The surface covered by the nanobody in these models was mostly helical, edged by strands and loops, and offered a mix of charged and hydrophobic side chains. It belonged to the Cyclic-phosphate processing Receiver domain-containing protein from Rikenellaceae, of which the sequence below may be a single domain.

Target sequence: MKTYKVLLDDYRNPEDVYYLTHDEVYLEQGWLVVRSFEELTANISGYYHRGAFPYLVSFDSAISTMHLSRDSGSVETFVEKTAVDCACWLAEYVAKYALELPEVRVHSSDDEAAKSILKVFDAFKEKK

Starting nanobody (VHH): QVQLQESGGGLVQAGGSLRLSCAASGSNIRIIYAGWYRQAPGKEREFVAGITPLGYTKYADSVKGRFTISRDNDTVYLQMNSLKPEDTAVYYCAALIVPPSRPDYADDYWGQGTQVTVSS

Folding the sequences together gives this model.
């Protein structure tokens, strides 16, 4: 199985994340950058069907926002998929195909959002 | 406010069965995962069973083959068969939940616990 790294971030590249984190992994080659839930799921599943799966996924916590939409005198709530949704998808994809879970990082200054993402993956870990 | 409420505990003779339920209150909540934990007197809380939204399950070795976790939308169940005195404990429901007001956040919620007592 060929392997690679994924950066989930709606506007930054790995080198931008290096300057924020000082983690030299972001200076390495082999990053796939995805900008949304849809890009994450399409690329990871597509590469898996071609014999590649990531060993590291780095999450931004702020890849979408809640907003209200209004049309023709009514108010509807529409919420784009969030980083938590991305985490859920990946964790269940790994379980579905009996894959090895990638190393997960969160490159965010929002500690509560980072904990939320990490809690998703902790739910799949073995319990004693 | 999201709250978890357990029910179905009680006293049962060894070899008997109980079915625990855990109802999550609140509208439009998303349960990312749910599980049952137990704590016997003088012991640490231990994992019993867990379930994901797609229905993948995990069990502690001590309960495999005797207990079955299941879920519907807002309720998580634990079917407990072939009960032993060693299963005597307070059983807690726990869930990782995303409330609709904060779709980018998830947090752990715990029930208050329900006593299960298995007599010999």

Every structure and binding outcome here was computed, with no measured affinity behind it. Residues are numbered sequentially along each chain, not by an antibody scheme. Each trial was compared with the parent sequence, meaning the best design up to that point. The starting nanobody could not be placed on the target with any confidence.

## Trial 1: P103H

Carrying P103H in CDR3, the binder was predicted to interact with the target more weakly than the parent sequence did. Histidine brought a polar ring and more backbone freedom than proline, but neither version settled into a reliable position, so there were no trustworthy contacts to explain the drop. Pro103 stayed.

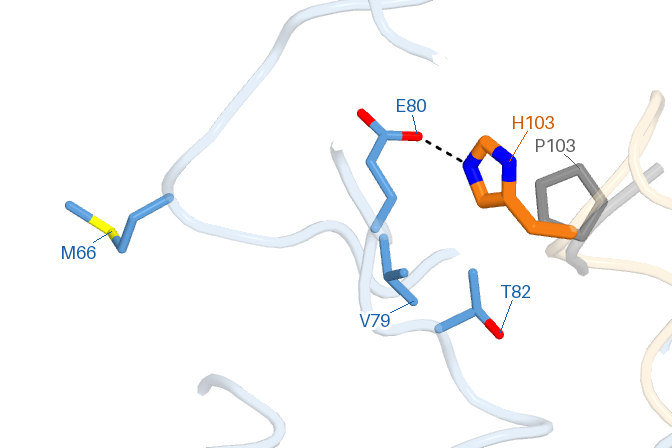
The P103H replacement near target Met66, Val79, Glu80 and Thr82, with the old side chain gray, the new one orange and the target's residues blue. Only one of the repeated predictions is pictured each time, with dashes for its possible hydrogen bonds; a bond that most other predictions lack is treated as absent in the text.

## Trial 2: I32H

The CDR1 replacement I32H seemed to hurt predicted binding. It traded a branched hydrophobic side chain for a more polar one. The binder's placement was again uncertain before and after, which left the cause open, and Ile32 was kept.

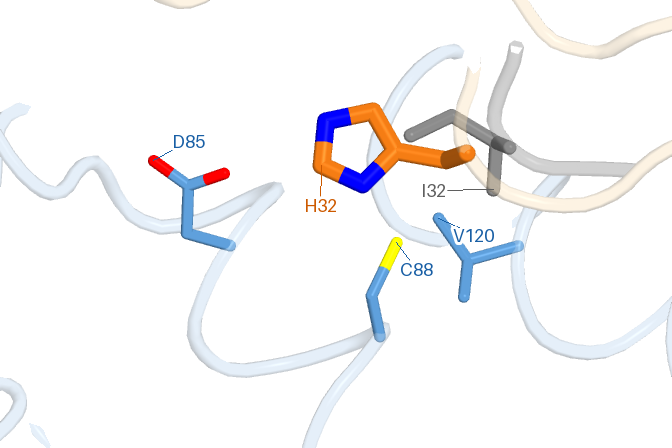
The I32H replacement with target Asp85, Cys88 and Val120.

## Trial 3: D104R

With D104R in CDR3, the modelled interaction benefited greatly. The binder now took up a definite position, with its Arg104 resting against target Thr82. The replacement reversed a charge beside a rather acidic part of the target, which might have helped the loop settle. Arg104 showed no salt bridge, though, and its modest contact hardly explained so large a gain. This variant became the parent sequence.

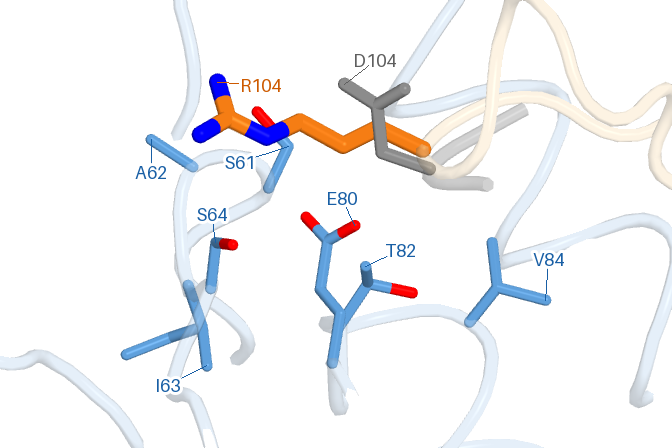
The D104R replacement among target Ser61, Ala62, Ile63, Ser64, Glu80, Thr82 and Val84.

## Trial 4: L54Y, Y56R and K58N

The variant combining L54Y, Y56R and K58N, all in CDR2, was predicted to bind the target better. The binder's Leu54 had lain against target Glu92 and made a backbone hydrogen bond to it. Tyr54 gave up that bond but spread across target Cys88, Glu92 and Phe124, a partly hydrophobic surface suited to a broad ring.

The binder's Tyr56 had leaned on target Lys96. Arg56 instead lay along target Glu92 and Ala95, formed a salt bridge with Glu92 and hydrogen-bonded to the backbone of Phe124. The binder's Lys58 had only grazed target Lys127, whereas Asn58 met both Glu126 and Lys127 and hydrogen-bonded to the latter's backbone.

Binder residues Ile32, Tyr33 and Pro53 also gained contact with target Phe124. This trial alone could not divide the credit, and all three replacements were carried forward.

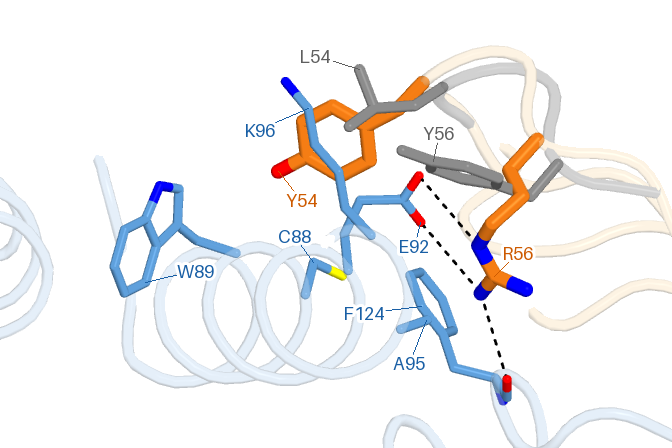
The L54Y and Y56R replacements with target Cys88, Trp89, Glu92, Ala95, Lys96 and Phe124.

## Trial 5: R56H, R102Y and Y105N

With R56H in CDR2 and R102Y and Y105N in CDR3, the binder formed a computed interaction far weaker than that of the parent sequence. Its His56 merely brushed target Glu92 and Ala95, without arginine's salt bridge or hydrogen bond. Arg102 had paired with target Glu112, while Tyr102 found no lasting partner. Tyr105 had hydrogen-bonded to target Asp110 and covered Asp110, Glu112 and Ala113, but the smaller Asn105 hardly reached the surface.

The binder's Tyr33 and Tyr54 also lost contact with target Phe124, and Tyr54 with Cys88. A new hydrogen bond from binder Arg104 to target Ser64 evidently did not compensate. Losing charge pairs and ring packing together was a plausible cause, but no single replacement could be blamed, and none was kept.

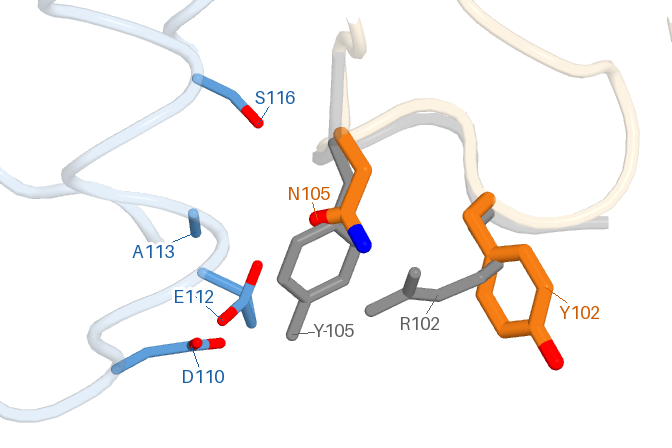
The Y105N and R102Y replacements beside target Asp110, Glu112, Ala113 and Ser116.

## Trial 6: L96M

L96M, in CDR3, appeared to weaken binding in the model. Leucine and methionine both rested on target Lys119 and Val120, so the local contacts did not explain the result. Elsewhere, the binder's Tyr54 gained target Trp89, but its Ile32 and Tyr54 came away from Phe124, and its Asn58 from Glu126. The longer, more flexible methionine may have changed how the binder sat. Leu96 remained.

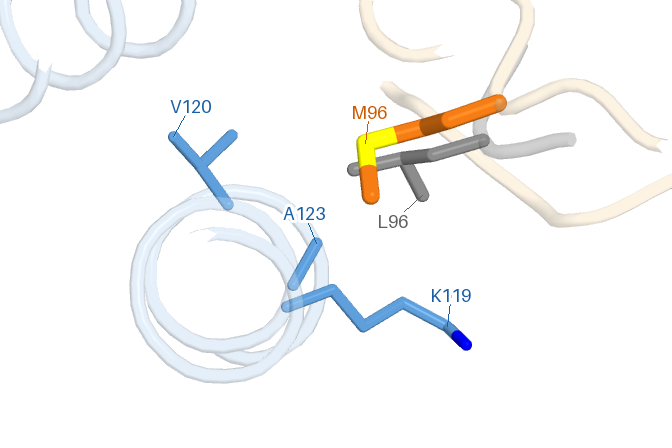
The L96M replacement with target Lys119, Val120 and Ala123.

## Trial 7: T52Y

The predicted interaction suffered with T52Y in CDR2. The binder's Thr52 had hydrogen-bonded to target Glu92 while touching Phe124. Tyr52 still touched Phe124, but its hydrogen bond went to the backbone of target Ala123 instead.

Meanwhile, binder Ile32 and Tyr33 lost target Phe124, and binder Tyr54 lost Cys88. The likely reading was that a large ring crowded its neighbors at a spot where a small hydroxyl-bearing residue fitted well. Thr52 was retained.

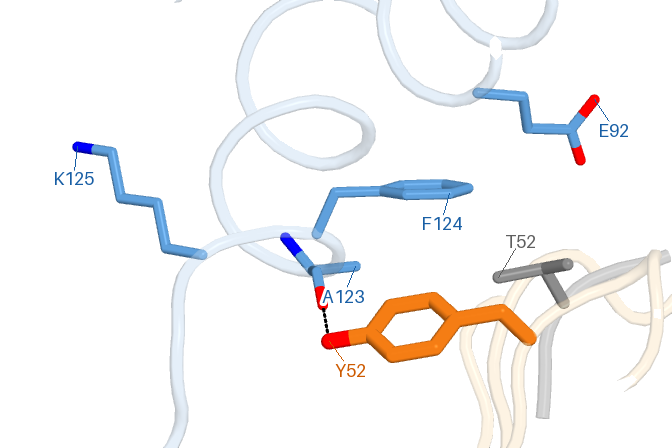
The T52Y replacement near target Glu92, Ala123, Phe124 and Lys125.

## Trial 8: R56Y

The R56Y variant, which restored the original CDR2 tyrosine, was expected to bind the target worse. Tyr56 touched only target Ala95, giving up arginine's salt bridge with Glu92 and its hydrogen bond to the Phe124 backbone. The binder's Tyr54 also lost target Phe124, and its Asp61 lost a salt bridge with target Lys128.

As a lone replacement, this showed that Arg56 contributed in its own right. A long, positive side chain could probably reach both the acid and the backbone in a way that neither tyrosine nor histidine could. Arg56 stayed.

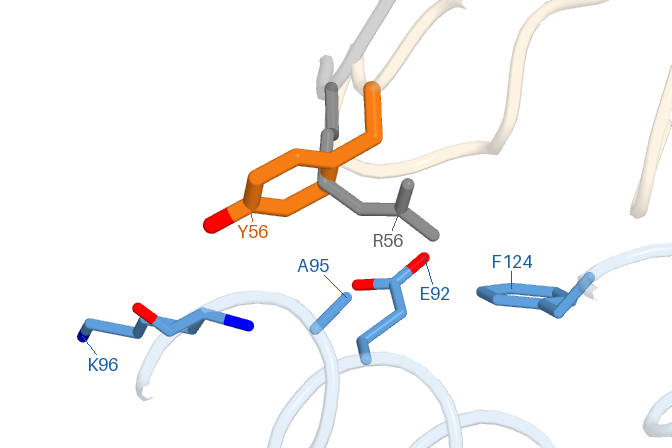
The R56Y replacement with target Glu92, Ala95, Lys96 and Phe124.

## Trial 9: P53K

Carrying P53K in CDR2, the binder formed a stronger modelled interaction than the parent sequence. Its Pro53 had sat against target Phe124, whereas Lys53 lay along target Cys88 and formed a salt bridge with Asp85. The neighboring binder Tyr54 picked up target Trp89, although binder Ile32 lost Phe124.

The gain could have come from the charge, the added reach to Cys88 or the release of proline's backbone constraint, and this trial did not separate them. The variant became the new parent sequence.

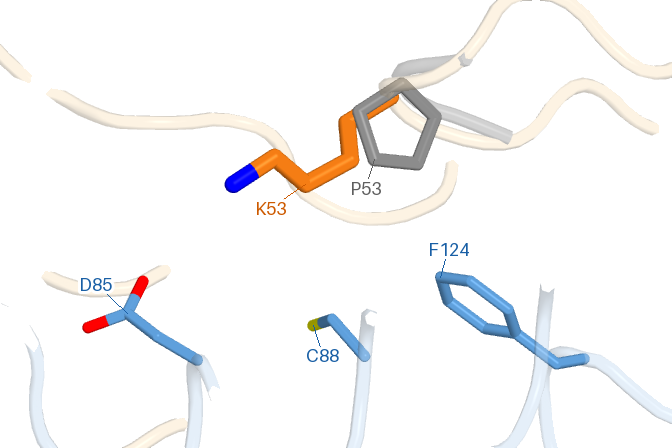
The P53K replacement with target Asp85, Cys88 and Phe124.

## Trial 10: A106Y

The CDR3 replacement A106Y seemed to damage predicted binding severely. The binder's Ala106 had made a backbone hydrogen bond to target Ser116, and with tyrosine there the binder could no longer be placed reliably at all. A backbone held that close to a helix presumably left little room for a bulky ring, although no dependable model of the variant confirmed a clash. Ala106 was kept.

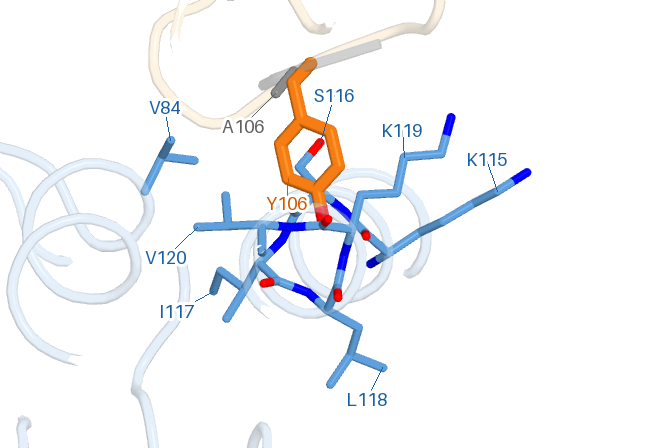
The A106Y variant laid onto the earlier design's pose, with target Val84 and the stretch from Lys115 to Val120.

## Trial 11: Y33I

With Y33I in CDR1, the computed interaction suffered badly. The binder's Tyr33 had covered target Ala123 and Phe124 and hydrogen-bonded to Lys127. Ile33, shorter and without a hydroxyl, held on to Ala123 alone.

The losses spread into CDR2, where binder Tyr54 left target Phe124, Arg56 lost its hydrogen bond to that residue's backbone, and Asn58 left target Glu126. This suggested that the ring helped seat the surrounding interface, a job that hydrophobicity alone could not do. Tyr33 remained.

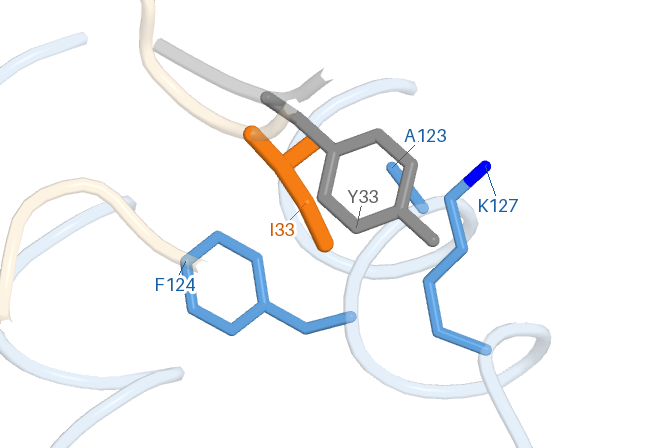
The Y33I replacement with target Ala123, Phe124 and Lys127.

## Trial 12: N58D

The N58D variant, altered in CDR2, was predicted to bind the target about as well as the parent sequence. Asp58 kept asparagine's contacts with target Glu126 and Lys127, including the hydrogen bond to the Lys127 backbone. The similar shapes of these residues apparently mattered more than their difference in charge.

The binder's Tyr33 lost its hydrogen bond to target Lys127 at no evident cost, hinting that its ring was the more valuable part. With nothing gained, Asn58 stayed.

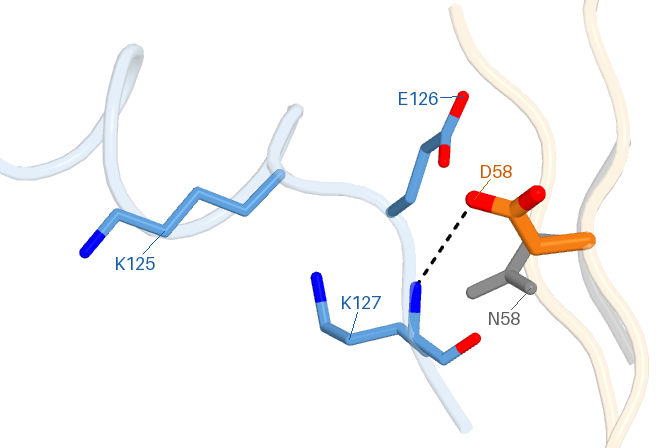
The N58D replacement beside target Lys125, Glu126 and Lys127.

## Trial 13: Y54N, R102S and Y105G

Carrying Y54N in CDR2 with R102S and Y105G in CDR3, the binder formed a far weaker predicted interaction than the parent sequence. Its Asn54 kept target Glu92 but gave up tyrosine's contacts with Cys88, Trp89 and Phe124. Ser102 had no stable contact to replace the salt bridge with target Glu112. Gly105 only skimmed target Val84 and Ser116, leaving behind the patch around Asp110.

Binder Lys53 also lost its salt bridge with target Asp85, and binder Pro103 lost its hold on Glu80 and Thr82. There were gains, including a salt bridge from binder Arg104 to target Glu80, but they evidently fell short. Shrinking large side chains at both ends of the interface probably removed too much contact, though the individual costs remained unknown. The parent sequence was unchanged.

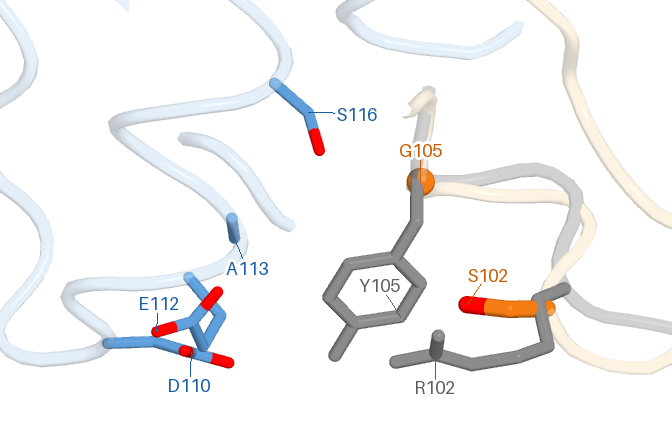
The Y105G and R102S replacements with target Asp110, Glu112, Ala113 and Ser116.

## Trial 14: R104D

R104D, which returned this CDR3 position to its starting residue, seemed not to matter for predicted binding. The binder's Arg104 had rested on target Ala62 and Thr82, while Asp104 made only glancing contacts with Ser61, Thr82, Val84, Ala113 and Ser116. Binder Pro103 also lost target Glu80.

This qualified the large gain of trial 3. Arginine may have helped a poorly anchored binder find a position, then become dispensable once CDR2 had improved. The contacts did not establish that explanation, but they offered no sign that this site required a positive charge. Arg104 was retained.

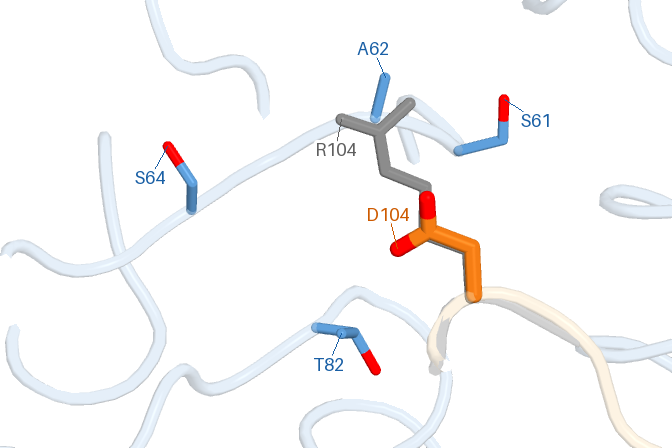
The R104D replacement with target Ser61, Ala62, Ser64 and Thr82.

## Trial 15: K53L

The modelled interaction was essentially unaffected by K53L in CDR2. Leu53 could not form the salt bridge with target Asp85, but it kept Cys88 and added Phe124, which binder Tyr54 in turn lost.

The salt bridge was therefore not essential. Lysine and leucine both reached Cys88 and both lacked proline's constraint, so either shared feature might have accounted for the gain in trial 9. Alternatively, leucine's hydrophobic contact may have made up for the missing charge pair. Lys53 stayed.

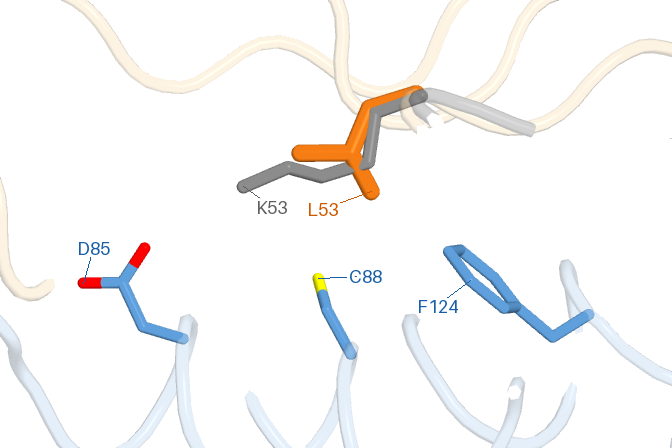
The K53L replacement with target Asp85, Cys88 and Phe124.

## Trial 16: N58K

The N58K variant, with the original CDR2 lysine restored, was computed to bind the target worse. Lys58 hydrogen-bonded to the backbones of target Ala123 and Lys125, abandoning asparagine's contacts with Glu126 and Lys127. Binder Ile32 regained target Phe124, but binder Tyr33 lost both Phe124 and its hydrogen bond to Lys127, and binder Thr52 lost its bond to Glu92.

Since asparagine and aspartate had performed alike, the position seemed to suit a short polar side chain, with the long, positive lysine disturbing its neighbors. Asn58 was kept.

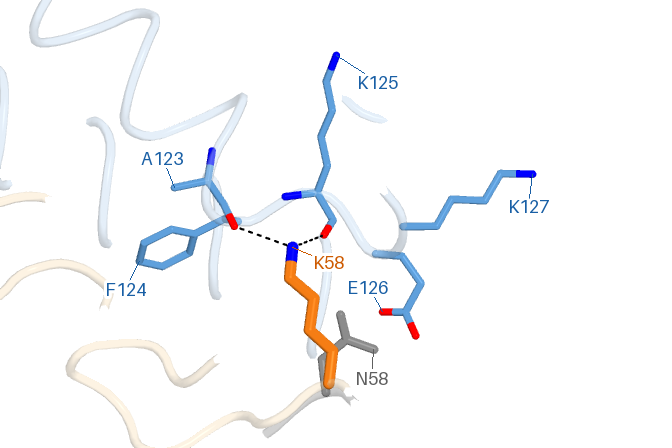
The N58K replacement along target Ala123, Phe124, Lys125, Glu126 and Lys127.

## The best design and what the target favored

The best design came from trial 9 and carried P53K, L54Y, Y56R, K58N and D104R. It was predicted to bind far better than the starting nanobody, with a confidently modelled interface.

Final sequence: QVQLQESGGGLVQAGGSLRLSCAASGSNIRIIYAGWYRQAPGKEREFVAGITKYGRTNYADSVKGRFTISRDNDTVYLQMNSLKPEDTAVYYCAALIVPPSRPRYADDYWGQGTQVTVSS

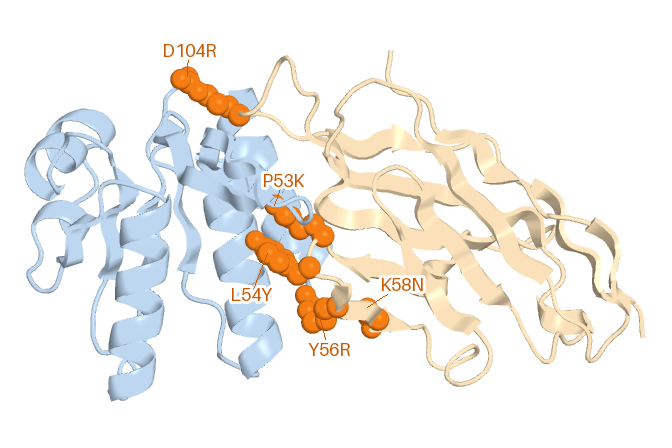
The whole final complex, with the target pale blue, the binder pale orange and the side chains that differ from the start as orange spheres.

The predictions favored a close fit around target Phe124, Cys88 and Glu92. On the binder, that meant an aromatic ring at 33, a small hydrogen-bonding residue at 52, arginine at 56 and a short polar residue, asparagine or aspartate, at 58. Lysine and leucine served equally at 53. Tyr54 covered this patch broadly, although it was never tested alone.

In CDR3, the models preferred leucine at 96 against target Lys119 and Val120, and a small residue at 106 beside Ser116. Binder Arg102 and Tyr105 engaged the acidic patch at target Asp110 and Glu112 and looked worth keeping, though they were only ever replaced in groups. Position 104 accepted either charge once the rest was in place. Further salt bridges, from binder Arg30 to target Asp85 and from binder Asp107 and Asp108 to target Lys119, went untested.

The predictions argued against bulky rings at binder positions 52 and 106, tyrosine at 56, lysine at 58, and stripping the large side chains from the interface. Most weaker variants with a usable model had lost some contact with target Phe124, but so had designs that held level or improved, so the fit of the whole patch was a better guide than any one contact.